# Reading an antibody interface with a HigA antidote protein

The target is a HigA-family addiction module antidote protein from Pseudomonas: MIKNGMPPIHPGEILRGEFLVPLQTDTIAFAERLGVPAATVEAVVNERAPVTPELASKLAAHFKTSEGFWLSLQATCDERVAAVAQQAAETKPACGLKQ

The starting binder is an antibody Fv: VH: QVQLVQSGAEVKKPGSSVKVSCKASGGSFNIGFVSWVRQAPGQGLEWMGWILPILDYPNYAQKFQGRVIITADESSNTAYMELNSLKSEDTAVYYCAKRDWFYFSGAPGLIDRALNIWGQGTMVTVSS VL: DIVLTQTPLSLPVSLGDQASISCRSSQSVVDSYGNTYLHWYLQKPGQSPKLLIYKVSYRFSGVPDRFSGSGSGTDFTLKISRVEAEDLGVYFCSQTDPRLIYTFGAGTKLELK

Structure prediction before any mutation:
Amino acid sequence: MIKNGMPPIHPGEILRGEFLVPLQTDTIAFAERLGVPAATVEAVVNERAPVTPELASKLAAHFKTSEGFWLSLQATCDERVAAVAQQAAETKPACGLKQ
Amino acid sequence: QVQLVQSGAEVKKPGSSVKVSCKASGGSFNIGFVSWVRQAPGQGLEWMGWILPILDYPNYAQKFQGRVIITADESSNTAYMELNSLKSEDTAVYYCAKRDWFYFSGAPGLIDRALNIWGQGTMVTVSS
Amino acid sequence: DIVLTQTPLSLPVSLGDQASISCRSSQSVVDSYGNTYLHWYLQKPGQSPKLLIYKVSYRFSGVPDRFSGSGSGTDFTLKISRVEAEDLGVYFCSQTDPRLIYTFGAGTKLELK
């Protein structure tokens, strides 16, 4: 088990950093291939919005992953944000907010 | 945890080609990049390229452009690195390596871009 | 193109000594979210490299707390507070850019005097 005080890793970091950027894939072109608004993809890759079950389904189909892969990334992020907020006793945004 | 097992040592003549295999077991092969890194005797580590197997999409270091071909076979969970037009300076141990998507925190999908899973290495000797 | 320069290239020690290894990058290795994907590996003779430290300062599972990493921007350091025999080998720093291209330092051989 790894203990750290690092900010939780957002699923958008994984989508951006492990798939789109290495594959040199533009987010607008990617959104078109998924059949979703570009704003939806941009919000996720900029860590402003969560991966929803609908988006997870489309990502899974495109990348040949399970839906659970993306949903588990989101759930882990949500759990870590909650754990950090409980320790800090400060105002805390939900996972999916970068600021 | 995923394990990477590589093909055995090879002795090659200059001008020939070598193809090294890297079979994954005990984890996901298709998700995440498989990198190839070589190490000449007494030298440091040199990244050669990667492949994302699920999309059959490789990327090569500039030094190896035109000489290296990296491929993957999803059905056998195996990646391959082929190096052509071999020279004596290509004598090295060739490693495949990857990141474990689920290892670092017990949480699914957490990756820190570090190469934490390495094959055992394949010695390729290029000599007359 | 990022170059990682390690110093020293050879570090003779006695068991129980402190050891300090430097890695300097030719340019900043910080991504747009403030993460620094700089890692340290140990390669013992006849073995594959093994991960010790990831993202500057985080110890990988099973790595003793006598290992610590620090640094920012372009200057990074690996420290061993009390060298043990199992720590001998070659240490590499490495960085990963946003396109998952890996760069390695030339290595530092930690060896007995």

The site centres on a helical stretch of the target, where charged R16 and E18 lie beside hydrophobic F19, P22 and L23. Around it are M6 and a patch including F63, K64, T65 and F69.

Binder residues are labelled VH or VL, unlabelled residues belong to the target, and numbering is sequential along each chain. Each mutant is built on the best design so far, called the baseline, and compared with it. All structures and outcomes here are computed; none comes from an assay.

## CDR-H3 and the central helix

The first mutant combines VH S105D/R113G with VL R99Q. In CDR-H3, VH R113 forms a salt bridge with E18 and VH S105 grazes R80, while VL R99 in CDR-L3 brushes V21, P22 and Q24. Versus the baseline, this mutant is predicted to be the weaker binder, and it is dropped. It has no reliable placement on the target, so its contacts cannot be read. Losing the charge opposite E18 is a plausible cause, though none of the mutations is isolated.

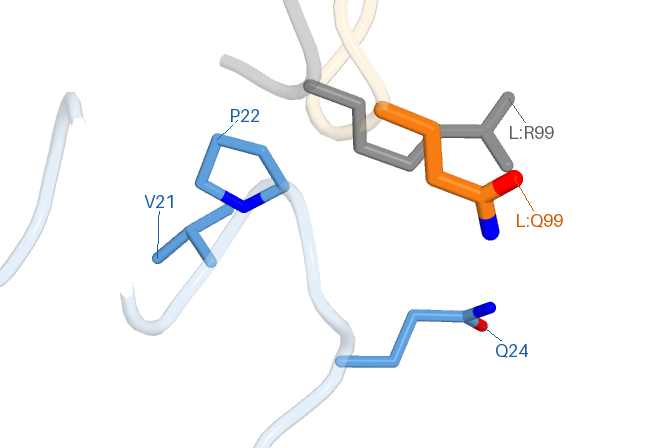
VL R99Q beside V21, P22 and Q24, with the old side chain gray, the new one orange and target residues blue. Each close-up shows one of several predicted models, with close polar atoms joined by dashes; the text counts only contacts that most of the models share.

VH G106D/G109T replaces two CDR-H3 glycines: VH G106 has no consistent partner, and VH G109 only skims L73. With these mutations, the binder is expected to bind much as before, so the baseline stays. VH D106 finds no partner, VH T109 grazes I9, and neighbouring VH P108 settles against L73. This part of the loop seems to have room for side chains.

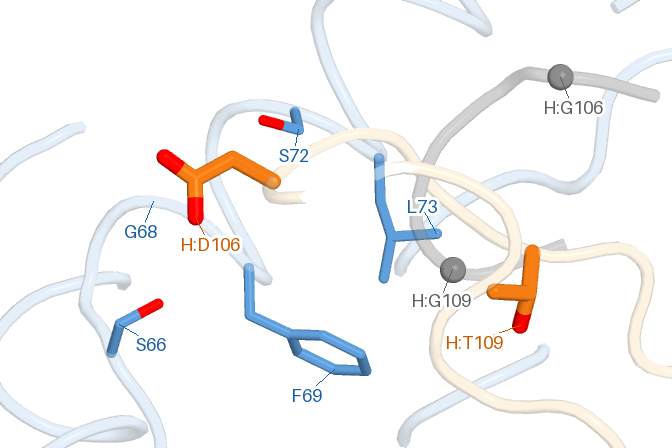
VH G106D/G109T with F69, S72 and L73.

VH Y57K/W101S changes two aromatics. VH Y57 in CDR-H2 rests on L23, and VH W101 in CDR-H3 lies against I14, E18, F19 and F69. What the pair produces is weaker predicted binding, and it is set aside. No dependable complex emerges. Removing both rings probably costs hydrophobic contact, but either mutation could be responsible.

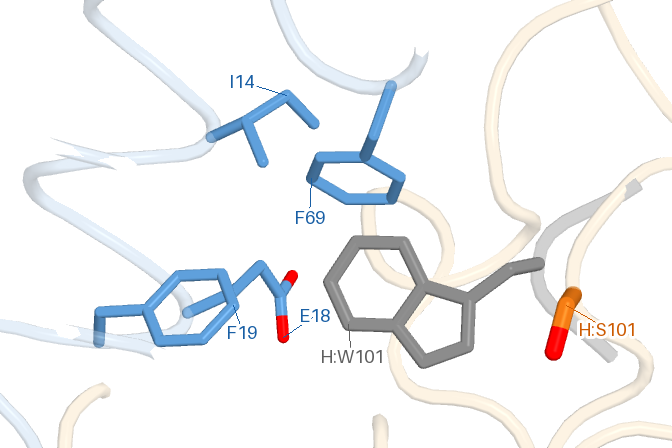
VH W101S with I14, E18, F19 and F69.

Next comes VH W50F with VL Y54F/L100D. VH W50 in CDR-H2 and VL L100 in CDR-L3 both press on P22, while framework residue VL Y54 makes no lasting contact. Against the baseline, the mutant is computed to be the weaker binder and is discarded. Its position on the target is uncertain. Proline presents a nonpolar ring, which a smaller aromatic and a charged aspartate may cover poorly.

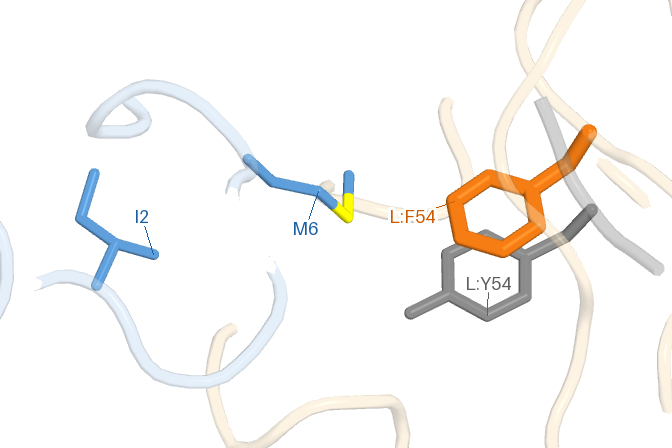
VL Y54F with the target's I2 and M6.

VH Y57P/W101K returns to the tyrosine on L23 and the tryptophan beside E18 and F19. With this pair, the binder is expected to bind less avidly, and the baseline stands. The binding geometry is unresolved, so nothing shows whether the lysine reaches E18. Both rings are again missing, and proline may also distort the CDR-H2 backbone.

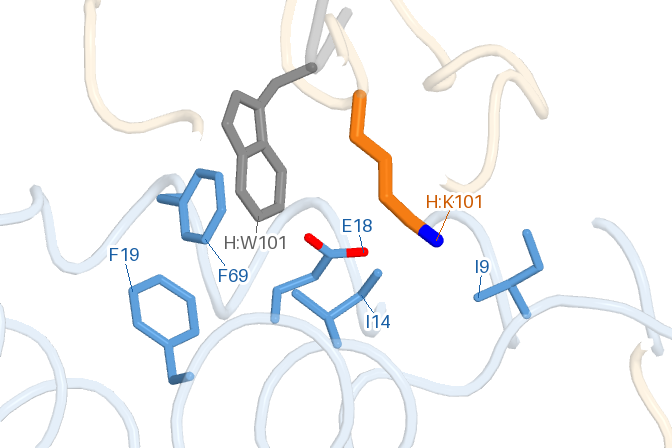
VH W101K, overlaid on the baseline pose, with I14, E18, F19 and F69.

## Around E18 and the target's N-terminus

VH F33P/F104I alters a CDR-H1 ring lying on E18 and P22 and a CDR-H3 ring touching I2. The predicted result is weaker binding, so neither mutation is kept. The mutant cannot be placed with confidence. Proline at VH 33 is a reasonable suspect because it removes a central aromatic and constrains the backbone, although the change near I2 may contribute.

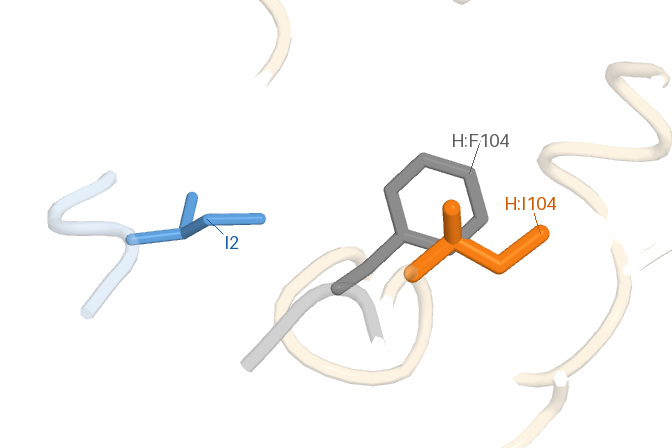
VH F104I, overlaid on the baseline pose, with I2.

VH R99K with VL Y58S changes another CDR-H3 arginine paired with E18, along with a CDR-L2 tyrosine resting on M6. Relative to the baseline, this is modelled as the weaker binder and is dropped. No trustworthy contacts are available. Lysine keeps the charge but lacks arginine's flat, multiply hydrogen-bonding tip, while serine offers methionine little surface. Either difference could matter.

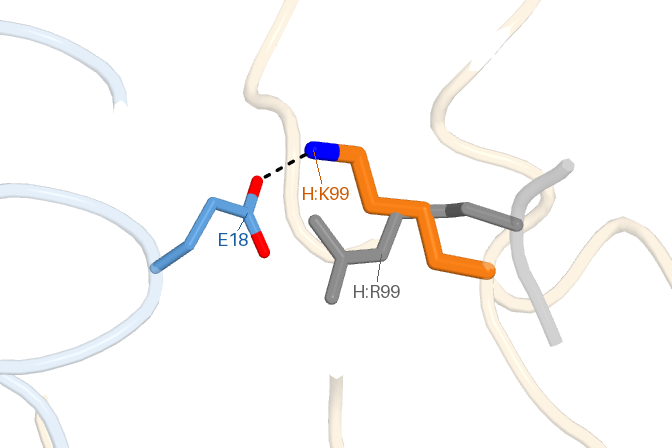
VH R99K with E18.

VH R99H with VL Y58G varies the same partners of E18 and M6. With these mutations, the binder is predicted to hold the target less tightly, and the baseline is unchanged. Again there is no well-defined complex. Histidine is short and mostly neutral, and glycine has no side chain, so both interactions may suffer.

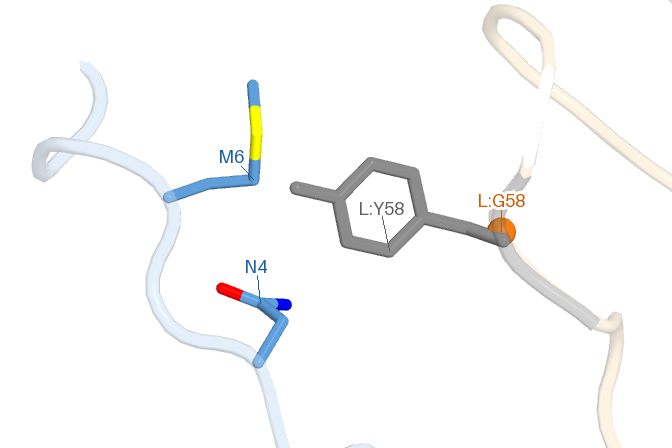
VL Y58G, overlaid on the baseline pose, with N4 and M6.

VH L110F/R113G enlarges a CDR-H3 leucine that skims I9 and removes an arginine paired with E18. What this yields is weaker computed binding, and it is not carried forward. The bound arrangement is unclear. Both mutants containing VH R113G fare poorly, which suggests that its salt bridge matters, although each carries other changes.

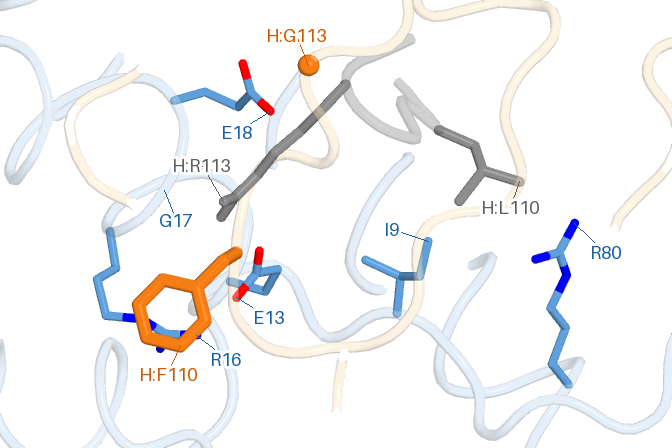
VH L110F/R113G, overlaid on the baseline pose, with I9, G17 and E18.

## CDR-H1, CDR-L1 and the CDR-H3 tip

VH I31M is paired with VL Y33R. VH I31 in CDR-H1 sits against T65 and F69, and VL Y33 in CDR-L1 lies along R16. Versus the baseline, this mutant is predicted to be the stronger binder, and it becomes the new baseline. VH M31 keeps the same partners, and VL R33 still lies against R16, now bringing like charges together. These contacts do not readily explain the gain. Flexible methionine may fit its patch better, and arginines can stack despite their charge.

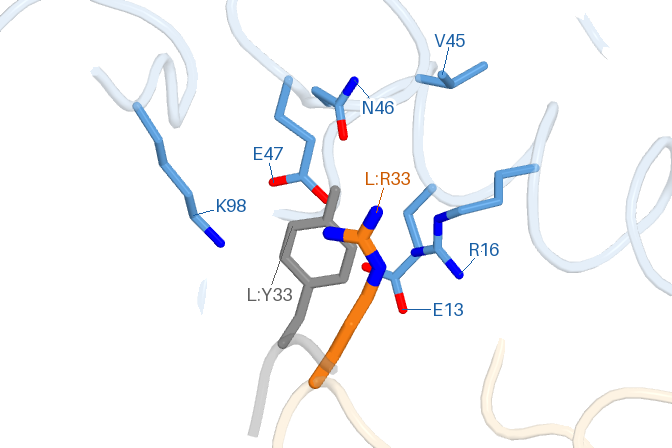
VL Y33R with E13, R16 and E47.

VH F33Y/S105D/A107L follows. In this baseline, VH F33 rests on P22, while VH S105 and VH A107 in CDR-H3 lack consistent partners. With these mutations, the binder is expected to bind far more avidly, and all three are carried forward.

VH Y33 hydrogen-bonds to the backbone of E18, and VH D105 forms a salt bridge with R80. VH L107 makes no stable contact, and the packing of VH I54 against F63 and VL K55 against M6 is lost. The new polar interactions probably outweigh those losses, though their contributions cannot be separated. VH S105D also appears in the first mutant, a reminder that a losing combination does not condemn each member.

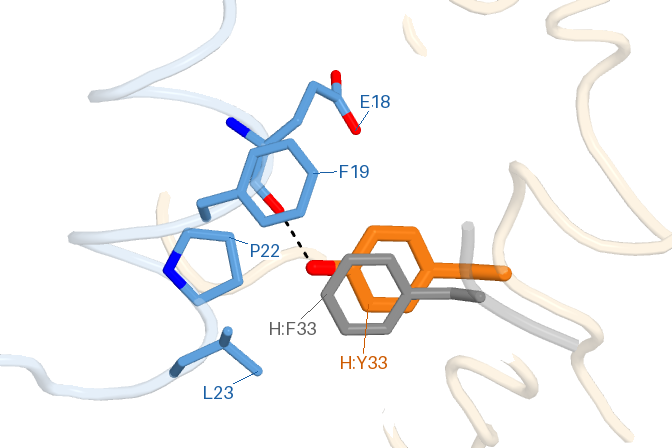
VH F33Y with E18, F19, P22 and L23.

VH W101Q/G106P replaces the tryptophan, now resting on F19, and a glycine with no regular partner. What it produces is essentially unaltered predicted binding, so the baseline stays. VH Q101 has no lasting contact, while VH P106 lies against L73. The new packing may offset the loss, or this baseline may depend little on the tryptophan. Either way, the earlier VH 57/101 results cannot simply be blamed on losing VH W101.

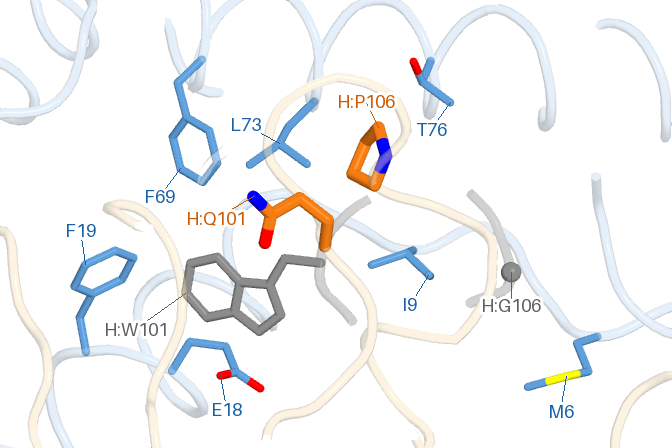
VH W101Q/G106P with F19, F69 and L73.

## From E18 to Q24

VH Y33R/R99K is combined with VL R99K. VH Y33 bonds to the backbone of E18, VH R99 pairs with its carboxylate, and VL R99 now touches and hydrogen-bonds to Q24. Compared with the baseline, this is the weaker binder in prediction, and it is dropped.

VH R33 keeps the backbone bond and adds a salt bridge to E18, and VH K99 preserves its own bridge. However, VL K99 leaves Q24 and merely brushes P22, while VH Y57 loses a hydrogen bond to the backbone of L23. Extra charge pairing apparently does not make up for the altered shapes and lost bonds.

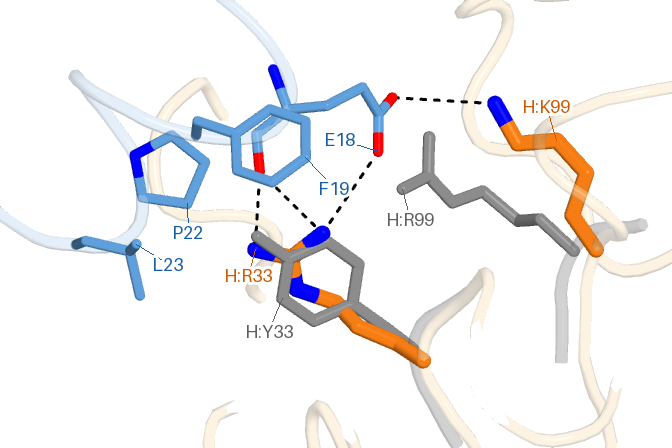
VH Y33R/R99K with E18, F19, P22 and L23.

VH W50M with VL L100A changes the residues flanking P22 while keeping both nonpolar. With this pair, the binder is expected to bind far less avidly, and the baseline is retained. No convincing bound arrangement is found. Together with the mutant containing VH W50F and VL L100D, this suggests that P22 needs bulk and shape as well as hydrophobicity. Which partner matters more remains open.

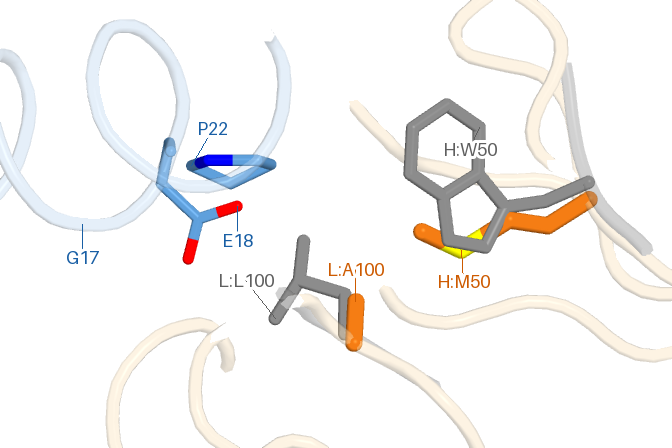
VH W50M and VL L100A, overlaid on the baseline pose, with G17, E18 and P22.

Next is VH Y57F with VL R99S. VH Y57 rests on L23 and bonds to its backbone, and VL R99 engages Q24. The computed effect is roughly unchanged binding, and the mutations are not adopted. VH F57 keeps the packing without the hydrogen bond, and VL S99 only grazes P22. Both bonds therefore look dispensable, and the ring seems the useful part of VH 57. By inference, VH Y33R/R99K becomes the likelier source of the earlier loss in which these bonds also vanish.

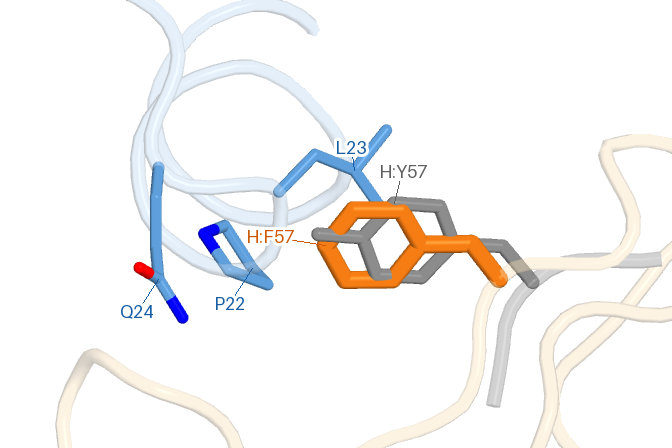
VH Y57F with P22, L23 and Q24.

## The edge at K64

VH N30G/I54R changes a CDR-H1 asparagine with no consistent contact and a CDR-H2 isoleucine lying against K64. Versus the baseline, the mutant is predicted to be the stronger binder, and it takes over. VH R54 keeps the packing and adds a hydrogen bond to the backbone of K64. VH G30 has no partner, but elsewhere VH L107 settles onto T76. Arginine may suit this spot, despite the nearby positive charge, because its stem packs while its tip reaches the backbone. The glycine could also help by relaxing its loop.

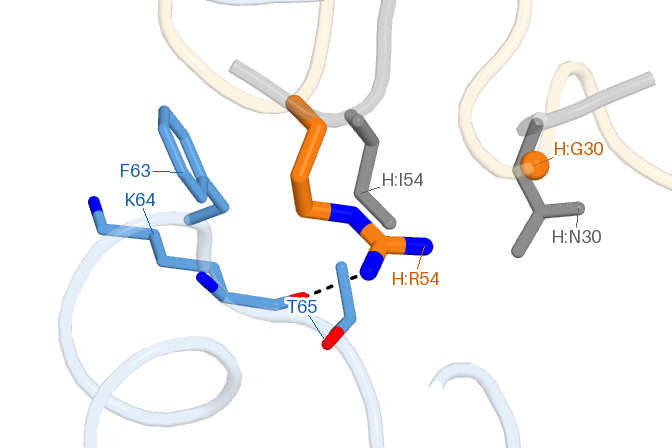
VH N30G/I54R with F63, K64 and T65.

## The whole interface

The best design overall carries VH N30G/I31M/F33Y/I54R/S105D/A107L and VL Y33R: VH: QVQLVQSGAEVKKPGSSVKVSCKASGGSFGMGYVSWVRQAPGQGLEWMGWILPRLDYPNYAQKFQGRVIITADESSNTAYMELNSLKSEDTAVYYCAKRDWFYFDGLPGLIDRALNIWGQGTMVTVSS VL: DIVLTQTPLSLPVSLGDQASISCRSSQSVVDSRGNTYLHWYLQKPGQSPKLLIYKVSYRFSGVPDRFSGSGSGTDFTLKISRVEAEDLGVYFCSQTDPRLIYTFGAGTKLELK

It is predicted to bind far better than the starting Fv, with a confidently modelled interface. Here VL R33 also forms a salt bridge with E47, which may offset its closeness to R16. VH L107 lies against T76 and R80, while the VH D105 salt bridge is no longer among the clear contacts.

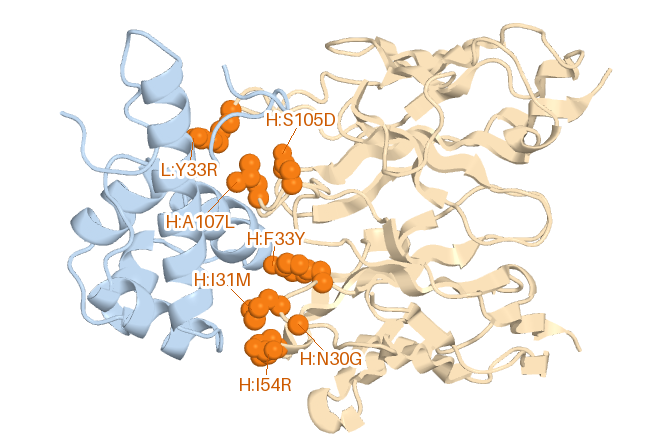
The final complex, with the target pale blue, the binder pale orange and side chains that differ from the start as orange spheres.

The predictions favor a binder that surrounds E18 and covers P22 and L23. For E18, that means arginines at VH 99 and VH 113 for the carboxylate and tyrosine at VH 33 for the backbone. For P22 and L23, it means bulky nonpolar partners: VH W50, VL L100 and an aromatic ring at VH 57. At the edges, the favored design keeps VL Y58 on M6 and uses long side chains in VH M31, VH R54 and VL R33. VH W101 and VL R99 appear replaceable in the combinations tried on an improved baseline.

Because every mutant carries several mutations, these preferences are inferences. With that caution, the predictions argue against shrinking or charging the partners of P22, replacing the arginines at E18, and exchanging the rings at VH 33 or VH 57 for proline or a positively charged side chain.